# An antibody Fv against the exodeoxyribonuclease 7 small subunit

Target, the exodeoxyribonuclease 7 small subunit from Eubacteriales: MKKEMTFEAAGTELDAILAELSDSETPLDRSLVLYARAAELIAFCNETLQKAQITIDEIDAKNAGKQE

Starting Fv, with heavy chain (HC) and light chain (LC) each numbered sequentially: VH: EVQLVESGAEVKKPGASVKVSCKASGYSSLKSLLHWVRQAPGQRLEWMGWIIMLPGLLKYSQKFQDRVTITRDTSASTAYMELSSLRSEDTAIYYCARGPSRNKKTKKKSSNRALEYWGQGTLVTVSS VL: QSALTQPASVSGSPGQSITISCTGTSSDVRSYKGFSWFQQHPGKAPKLMLYDVSKRPSGVSSRFSGSKSGNTASLTISGLQAEDEADYYCSSYLHFGIIVFGGGTKLTVL

Backbone model:
Amino acid sequence: MKKEMTFEAAGTELDAILAELSDSETPLDRSLVLYARAAELIAFCNETLQKAQITIDEIDAKNAGKQE
Amino acid sequence: EVQLVESGAEVKKPGASVKVSCKASGYSSLKSLLHWVRQAPGQRLEWMGWIIMLPGLLKYSQKFQDRVTITRDTSASTAYMELSSLRSEDTAIYYCARGPSRNKKTKKKSSNRALEYWGQGTLVTVSS
Amino acid sequence: QSALTQPASVSGSPGQSITISCTGTSSDVRSYKGFSWFQQHPGKAPKLMLYDVSKRPSGVSSRFSGSKSGNTASLTISGLQAEDEADYYCSSYLHFGIIVFGGGTKLTVL
Repeated sequence: MKKEMTFEAAGTELDAILAELSDSETPLDRSLVLYARAAELIAFCNETLQKAQITIDEIDAKNAGKQE
Repeated sequence: EVQLVESGAEVKKPGASVKVSCKASGYSSLKSLLHWVRQAPGQRLEWMGWIIMLPGLLKYSQKFQDRVTITRDTSASTAYMELSSLRSEDTAIYYCARGPSRNKKTKKKSSNRALEYWGQGTLVTVSS
Repeated sequence: QSALTQPASVSGSPGQSITISCTGTSSDVRSYKGFSWFQQHPGKAPKLMLYDVSKRPSGVSSRFSGSKSGNTASLTISGLQAEDEADYYCSSYLHFGIIVFGGGTKLTVL
């Protein structure tokens, strides 16, 4: 099985990237690479959280719509 | 030293939008996470999102992502937070905040975790 | 939902020490990276008192100290003074630069 991106792994990677981006001595070339990767990780986070919220909303709707 | 100066108080009607500005002194502010945090009267602080103004990297709170838009003008060192479809419960003080970022010999990469600098707050009142 | 739980209020007399707790849930899919504490007087912006659990920014009195056990952070104020009367908020940093705040604790100095 190939390794998939997990929320924790993506979070750990982004946390390190944000720390490096805030360093005033980080070179421009490096900063652009980090920015591109950070944007990917943020998109992954947004998608993951959105899917989780949709699942929760579907569960809530079934509970509210009721029992037979 | 870092100073964050926000725009003045706003009074809005339900359904409108509000745009709050935060002018951040110092070039280091462009590369730091600048957070937006709000506080309704008598309520807890509530995180809304962050921006790194240069080059414009963003993260929104899940709660606000459908109504909040964070933008910036790097030449003015100013970030903006726009909240749309206002409701009475959006009445709050809106803060911008950031951690320390030191050009001189910063050895730790944890400056984005200490919200040391806060704007004075912008009161937004949504009245029906 | 990520939440930090604080007592609604605490009180103490001048000169005493008090402790305010801040507990996160262990079931949160996001791990807590560290804890910060803010003091807020009425009508003022929050002031950072502690970060990374126990570190004080420049200009914050050594009467303010912090500790952590598991997902519970603690703020201890020793030698309590009248000006310490304020609201106190904990926060934690999660992945992706996300911040969560506690509900706040009103400290009364009697």

Every structure and outcome here is computed, and none has been confirmed by experiment.

## Facing the target's helices

Does HC L to F at position 57, together with HC S to R at position 111, raise binding?

Prediction: It doesn't; it lowers it sharply. In CDR-H2, HC L57 lies against target Y35, A38, A39 and I42, while HC S111 in CDR-H3 only grazes target S22. The mutant has no reliable placement on the target. A rigid ring may fit poorly against those helical alanines, though the arginine could also be responsible.

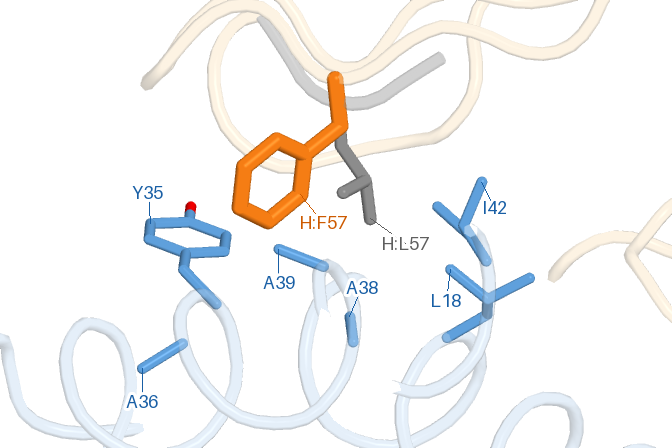
HC L to F at position 57 near target Y35, A38, A39 and I42, with the old side chain gray, the new one orange and target residues blue. In every panel, a dashed line is a polar contact in that particular model; some don't hold up in repeat predictions, and the text doesn't count them.

Is HC L to S at position 33, with HC P to M at position 55, a gain-of-binding mutant?

Prediction: No, binding is about neutral. Serine in CDR-H1 gives up the leucine's contact with target L18. Methionine in CDR-H2 keeps the proline's contact with target Y35 and extends to L32, so a hydrophobic loss and gain may cancel.

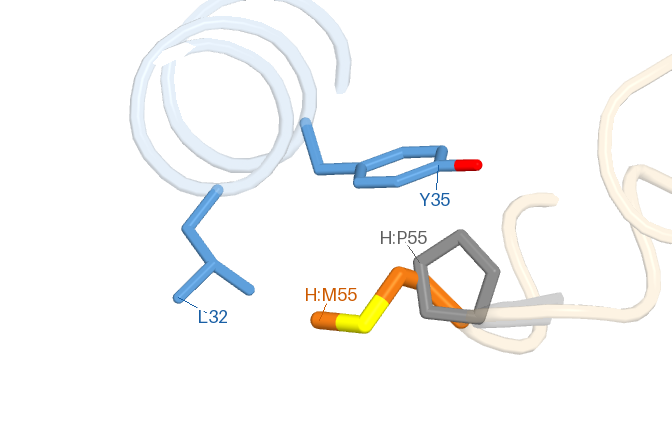
HC P to M at position 55 beside target L32 and Y35.

Can we order HC P to Y at position 55, with LC F to M at position 96, without worrying about losing binding?

Prediction: No, binding likely drops. HC Y55 reaches target L21 and S31 as well as Y35. In CDR-L3, LC F96 nestles among target F7, A10, G11, L14 and C45, with its backbone hydrogen-bonded to D15. Methionine keeps all but A10, and neighboring LC H95 loses hydrogen bonds to target E8 and the G11 backbone. New bonds form elsewhere, but perhaps too weakly to offset a loosened CDR-L3.

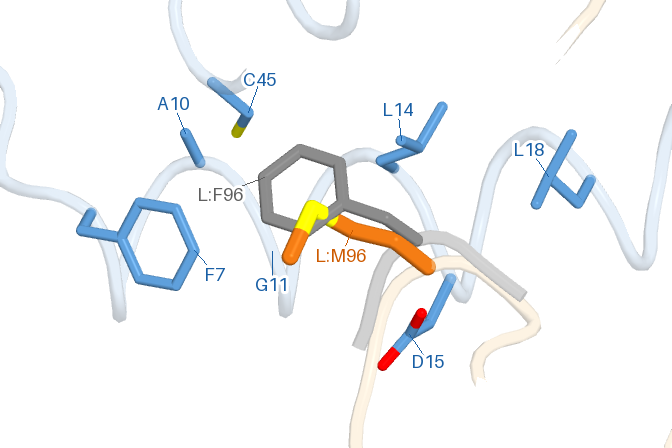
LC F to M at position 96 among target F7, A10, G11, L14 and C45.

Which way does affinity move with HC W to R at position 50 and LC F to L at position 96?

Prediction: Far down. HC W50 in CDR-H2 normally covers target L18 and I42, and the mutant finds no convincing fit. Placing a charge on that greasy surface and removing the LC ring are both plausible causes.

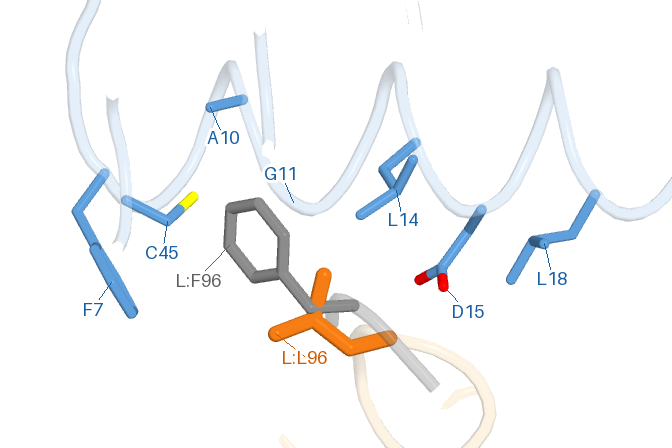
LC F to L at position 96 near target F7, L14, L18 and C45.

## CDR-H1, CDR-L1 and the hydrophobic center

What is your call on HC K to R at position 31 with LC S to R at position 31: keep, cut or indifferent?

Prediction: Keep; binding improves. HC K31 in CDR-H1 skims target L21, S22 and S24, and arginine stays just as loosely engaged while shifting toward T26, L28 and S31. In CDR-L1, LC R31 loses the serine's faint touch on target E8. HC Y27 gains a hydrogen bond to target S24, but the contacts explain little more. Both substitutions enter the parent sequence.

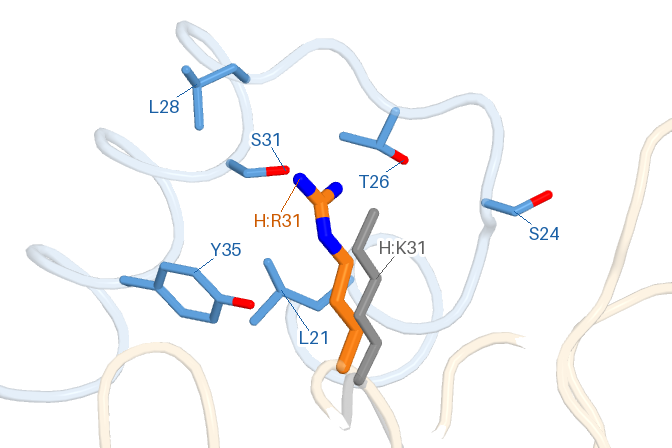
HC K to R at position 31 near target L21, S24, T26, L28 and S31.

Do HC L to I at position 57 and LC F to I at position 96 make the Fv bind better?

Prediction: No, it binds far worse. The parent sequence holds the target Y35 patch with HC L57 and the F7 patch with LC F96, whereas this mutant cannot be placed with confidence. Both sites remain hydrophobic, which suggests that shape matters at one or both.

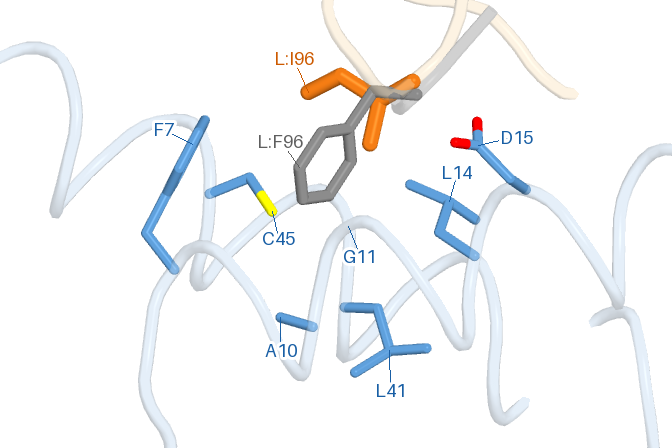
LC F to I at position 96 near target F7, G11, L14 and C45.

Does binding rise with HC W to Y at position 50, HC K to F at position 59 and LC G to M at position 97?

Prediction: It doesn't; binding is roughly flat. HC Y50 retains target L18 but loses I42. HC F59, also in CDR-H2, trades the lysine's hydrogen bond to target N46 for contact with I42 and C45. LC M97 in CDR-L3 rests on target L18, which glycine hardly reached. Much the same hydrophobic surface seems to be covered by different side chains.

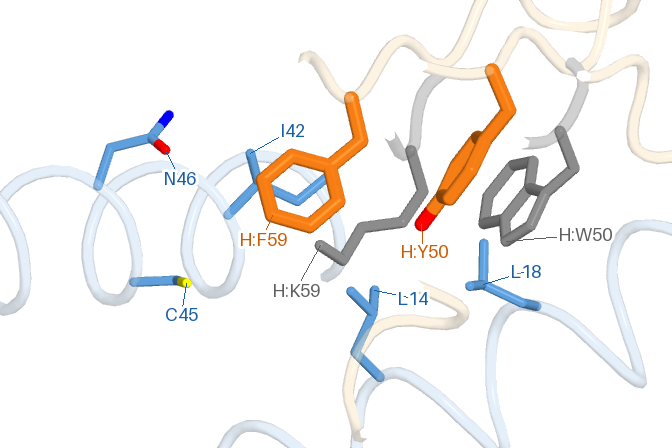
HC K to F at position 59 and W to Y at position 50 near target L18, I42, C45 and N46.

## CDR-L3 and CDR-H3

Should HC S to N at position 110, with LC F to E at position 96, count as a gain of binding?

Prediction: No, it loses heavily, and no dependable bound arrangement emerges. HC S110 in CDR-H3 merely brushes target S22. The likelier cause is glutamate, which brings a negative charge to a nonpolar site beside acidic target D15.

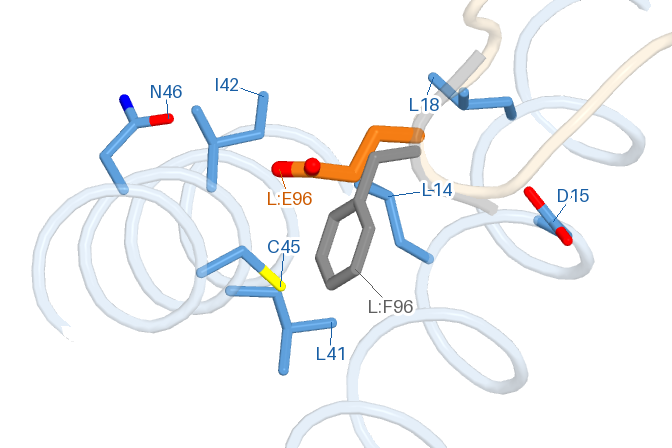
LC F to E at position 96 near target L14, D15, I42 and C45.

Is it safe to order HC Y to L at position 27, HC S to D at position 28 and LC F to Y at position 96?

Prediction: Yes, binding should hold about steady. In CDR-H1, HC L27 loses the tyrosine's hydrogen bond and contact with target S24, while HC D28 settles closer to S24 than serine did. LC Y96 preserves the phenylalanine's contacts and adds hydrogen bonds to the backbone of target F7 and G11. The site appears to accept a hydroxyl on the ring.

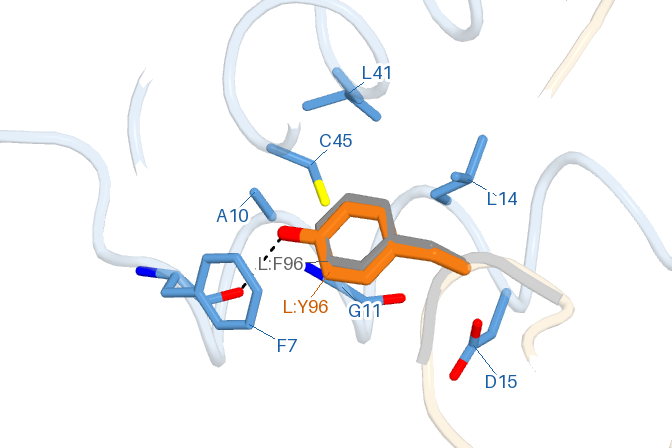
LC F to Y at position 96 among target F7, A10, G11, L14 and C45.

Would you expect HC W to Y at position 50, HC S to L at position 110 and LC F to I at position 96 to push affinity up or down?

Prediction: Down, by a lot. HC Y50 again loses target I42, and HC L110 makes only glancing contacts. LC I96 keeps target L14 and the backbone bond to D15 but lets go of F7, A10, G11 and C45. Since HC Y50 was tolerated in another combination, suspicion falls on isoleucine, probably too short to fill the ring's space.

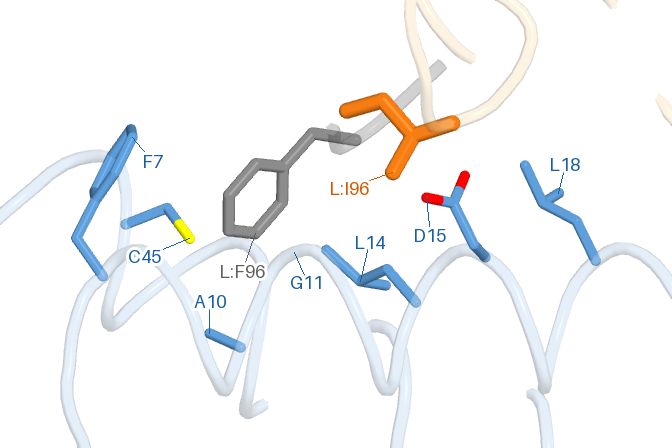
LC F to I at position 96 with target F7, A10, G11, L14, D15 and C45.

Keep, cut or indifferent: HC S to G at position 110 with LC F to Y at position 96?

Prediction: Indifferent; binding hardly moves. Glycine drops a marginal touch on target S22. LC Y96 again fills the phenylalanine's site and bonds to the target backbone, while LC H95 loses its bond to target E8. Extra hydrogen bonds need not bring a net gain.

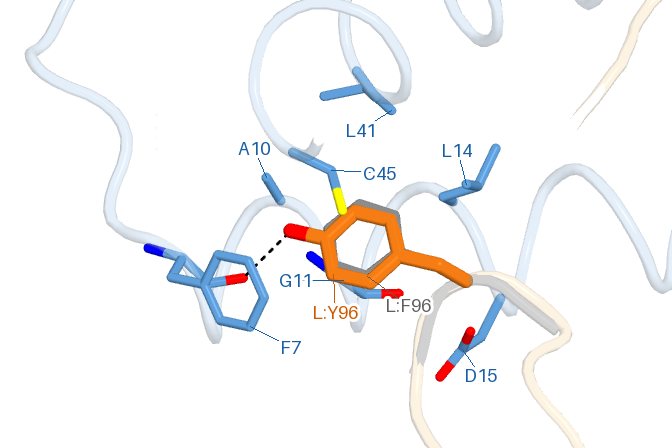
LC F to Y at position 96 beside target F7, G11, L14 and D15.

Is the target bound better with HC I to R at position 52 and LC F to M at position 96?

Prediction: No, much worse, with no trustworthy model of the complex. HC I52 in CDR-H2 sits just within reach of target L18 and L21, an unwelcoming place for a charge. This may compound the loss of the LC ring, as the earlier mutant carrying LC M96 suffered less.

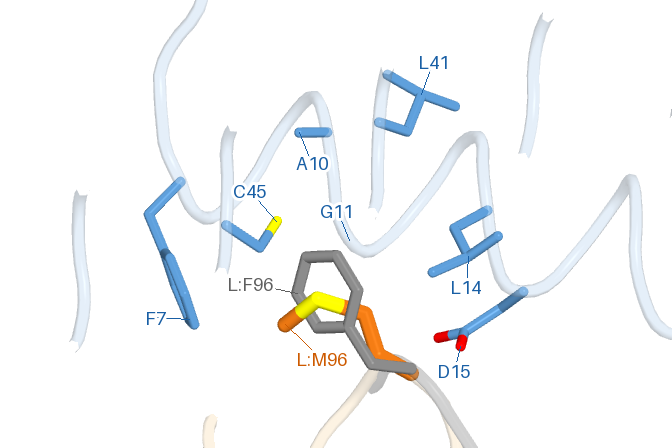
LC F to M at position 96 near target F7, L14, L41 and C45.

## Around target L18 and the adjoining loop

Do HC S to A at position 32, HC R to K at position 102 and HC N to F at position 112 raise binding?

Prediction: They do. HC position 32 in CDR-H1 stays clear of the target. In CDR-H3, HC K102 preserves the arginine's salt bridge to target D23, and HC F112 lies across target D15, L18 and A19, where asparagine made little contact. LC Y93 also gains a hydrogen bond to target D15. Covering more helix surface is a plausible reason, though no substitution is tested alone. All three join the parent sequence.

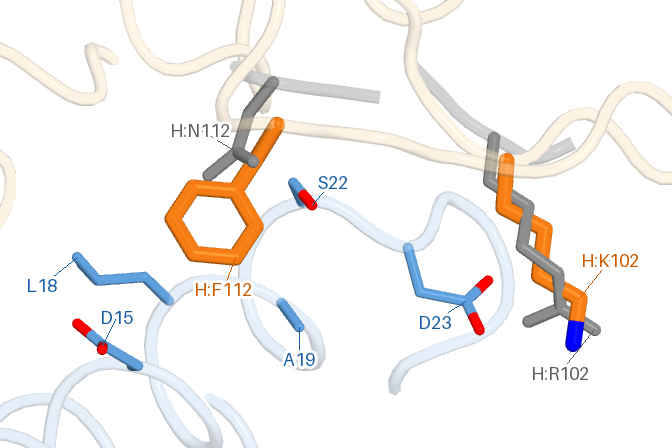
HC N to F at position 112 and R to K at position 102 near target D15, L18, A19 and D23.

Is HC W to Y at position 50, with LC K to Y at position 33, a gain-of-binding mutant?

Prediction: No, binding is close to neutral. HC Y50 holds target L18 without I42. LC Y33 in CDR-L1 forfeits the lysine's salt bridge to target E8, but LC R31 forms one instead, perhaps compensating.

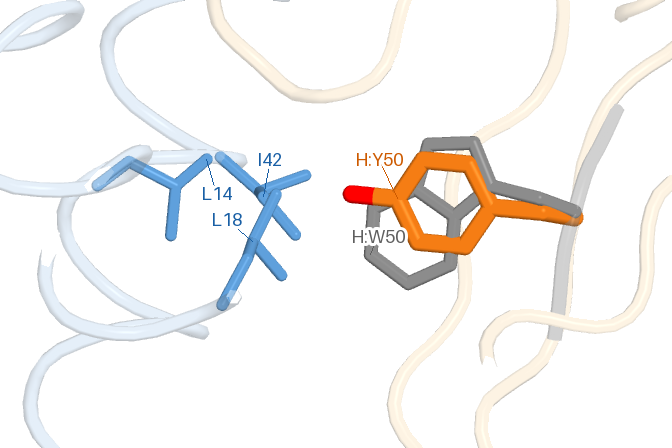
HC W to Y at position 50 near target L14, L18 and I42.

Can we order HC L to D at position 33, HC G to R at position 56 and HC L to A at position 57 without risking binding?

Prediction: No, binding likely falls steeply, and the Fv finds no clear position on the target. Aspartate puts a charge near target L18, arginine adds bulk where CDR-H2 skirts Y35, and alanine removes most of the side chain that met Y35, A38 and I42. Any of these could be responsible.

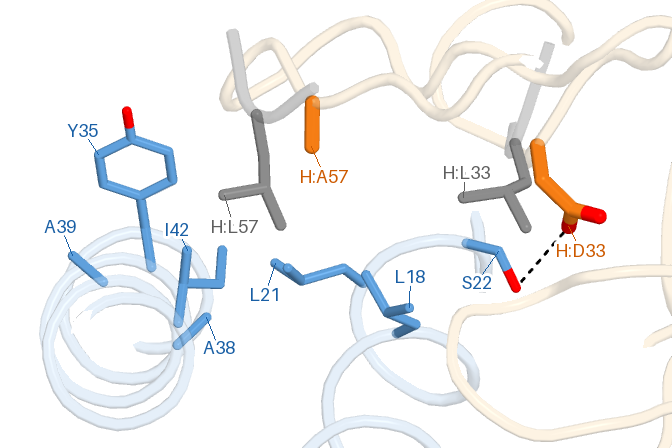
HC L to A at position 57 and L to D at position 33 near target L18, Y35, A38 and I42.

Do HC P to F at position 55 and HC F to L at position 112 move affinity up or down?

Prediction: Up. HC F55 adds target L21 and S31 to the proline's Y35 contact, and HC L112 keeps target D15 and L18 while releasing A19. HC R31 gains hydrogen bonds to target S31 and the L21 backbone, although HC R113 loses a salt bridge to D15. The ring may fill spare room. Tyrosine reached the same residues in a mutant that fared worse, but that one also lacked LC F96. Both substitutions pass into the parent sequence.

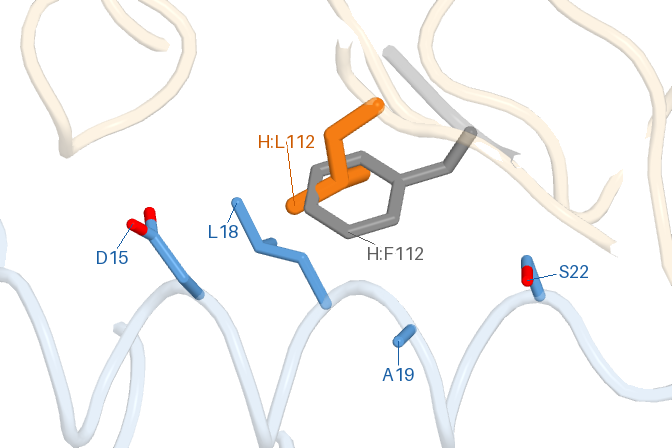
HC F to L at position 112 near target D15, L18, A19 and S22.

What is your call on HC L to G at position 58 with HC S to T at position 110?

Prediction: Indifferent; binding is about flat. HC position 58 in CDR-H2 only grazes target I42 either way. HC T110 turns faint touches into contact with target A19 and a hydrogen bond to S22. Such a bond at the rim may be worth little more than one to water.

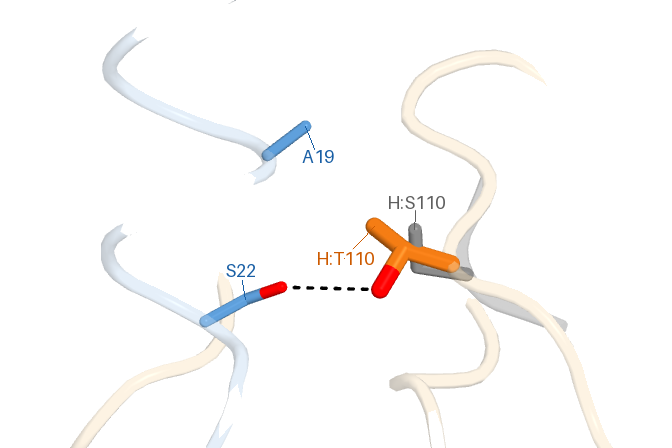
HC S to T at position 110 beside target A19 and S22.

Do HC R to W at position 31 and HC F to M at position 55 improve binding?

Prediction: No, binding worsens. HC R31 hydrogen-bonds to target S31 and the backbone of L21, D23 and T26. Tryptophan leans on L21, S22 and S24 but makes none of those bonds. HC M55 keeps target Y35 and exchanges L21 and S31 for L32. Either the lost polar network or the lost ring could account for the drop.

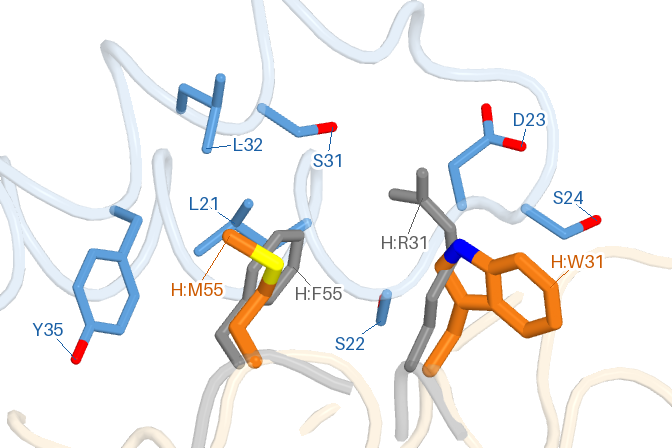
HC R to W at position 31 and F to M at position 55 near target L21, D23, S31, L32 and Y35.

## What the target asks of a binder

The best design carries HC R31, A32, F55, K102 and L112 with LC R31, and is predicted to bind far better than the starting Fv.

Its sequence: VH: EVQLVESGAEVKKPGASVKVSCKASGYSSLRALLHWVRQAPGQRLEWMGWIIMLFGLLKYSQKFQDRVTITRDTSASTAYMELSSLRSEDTAIYYCARGPSKNKKTKKKSSLRALEYWGQGTLVTVSS VL: QSALTQPASVSGSPGQSITISCTGTSSDVRRYKGFSWFQQHPGKAPKLMLYDVSKRPSGVSSRFSGSKSGNTASLTISGLQAEDEADYYCSSYLHFGIIVFGGGTKLTVL

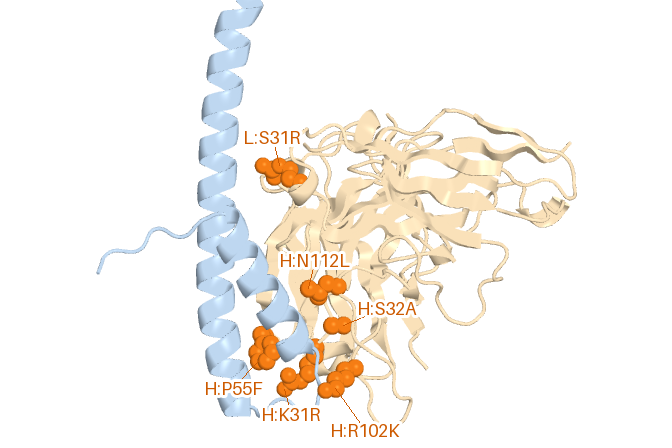
The whole final complex, with the target pale blue, the Fv pale orange and side chains that differ from the start as orange spheres.

The predictions favor well-fitted hydrophobic side chains on the target's helices. LC position 96 prefers phenylalanine or tyrosine among target F7, A10, G11, L14 and C45. HC W50, or tyrosine, covers target L18, with HC L112 alongside. HC L57 and F55 suit the surface around target Y35.

Around this center, the predictions favor polar partners: HC R31 for the backbone of the target's loop, HC K102 and K104 for target D23 and E25, a basic CDR-L1 residue for target E8, and LC Y93 and H95 for target D15.

Avoid removing the ring at LC position 96, replacing HC L57 or placing charges against the hydrophobic patch around target L18. Every mutant that does so is predicted to lose binding, although each also carries another substitution.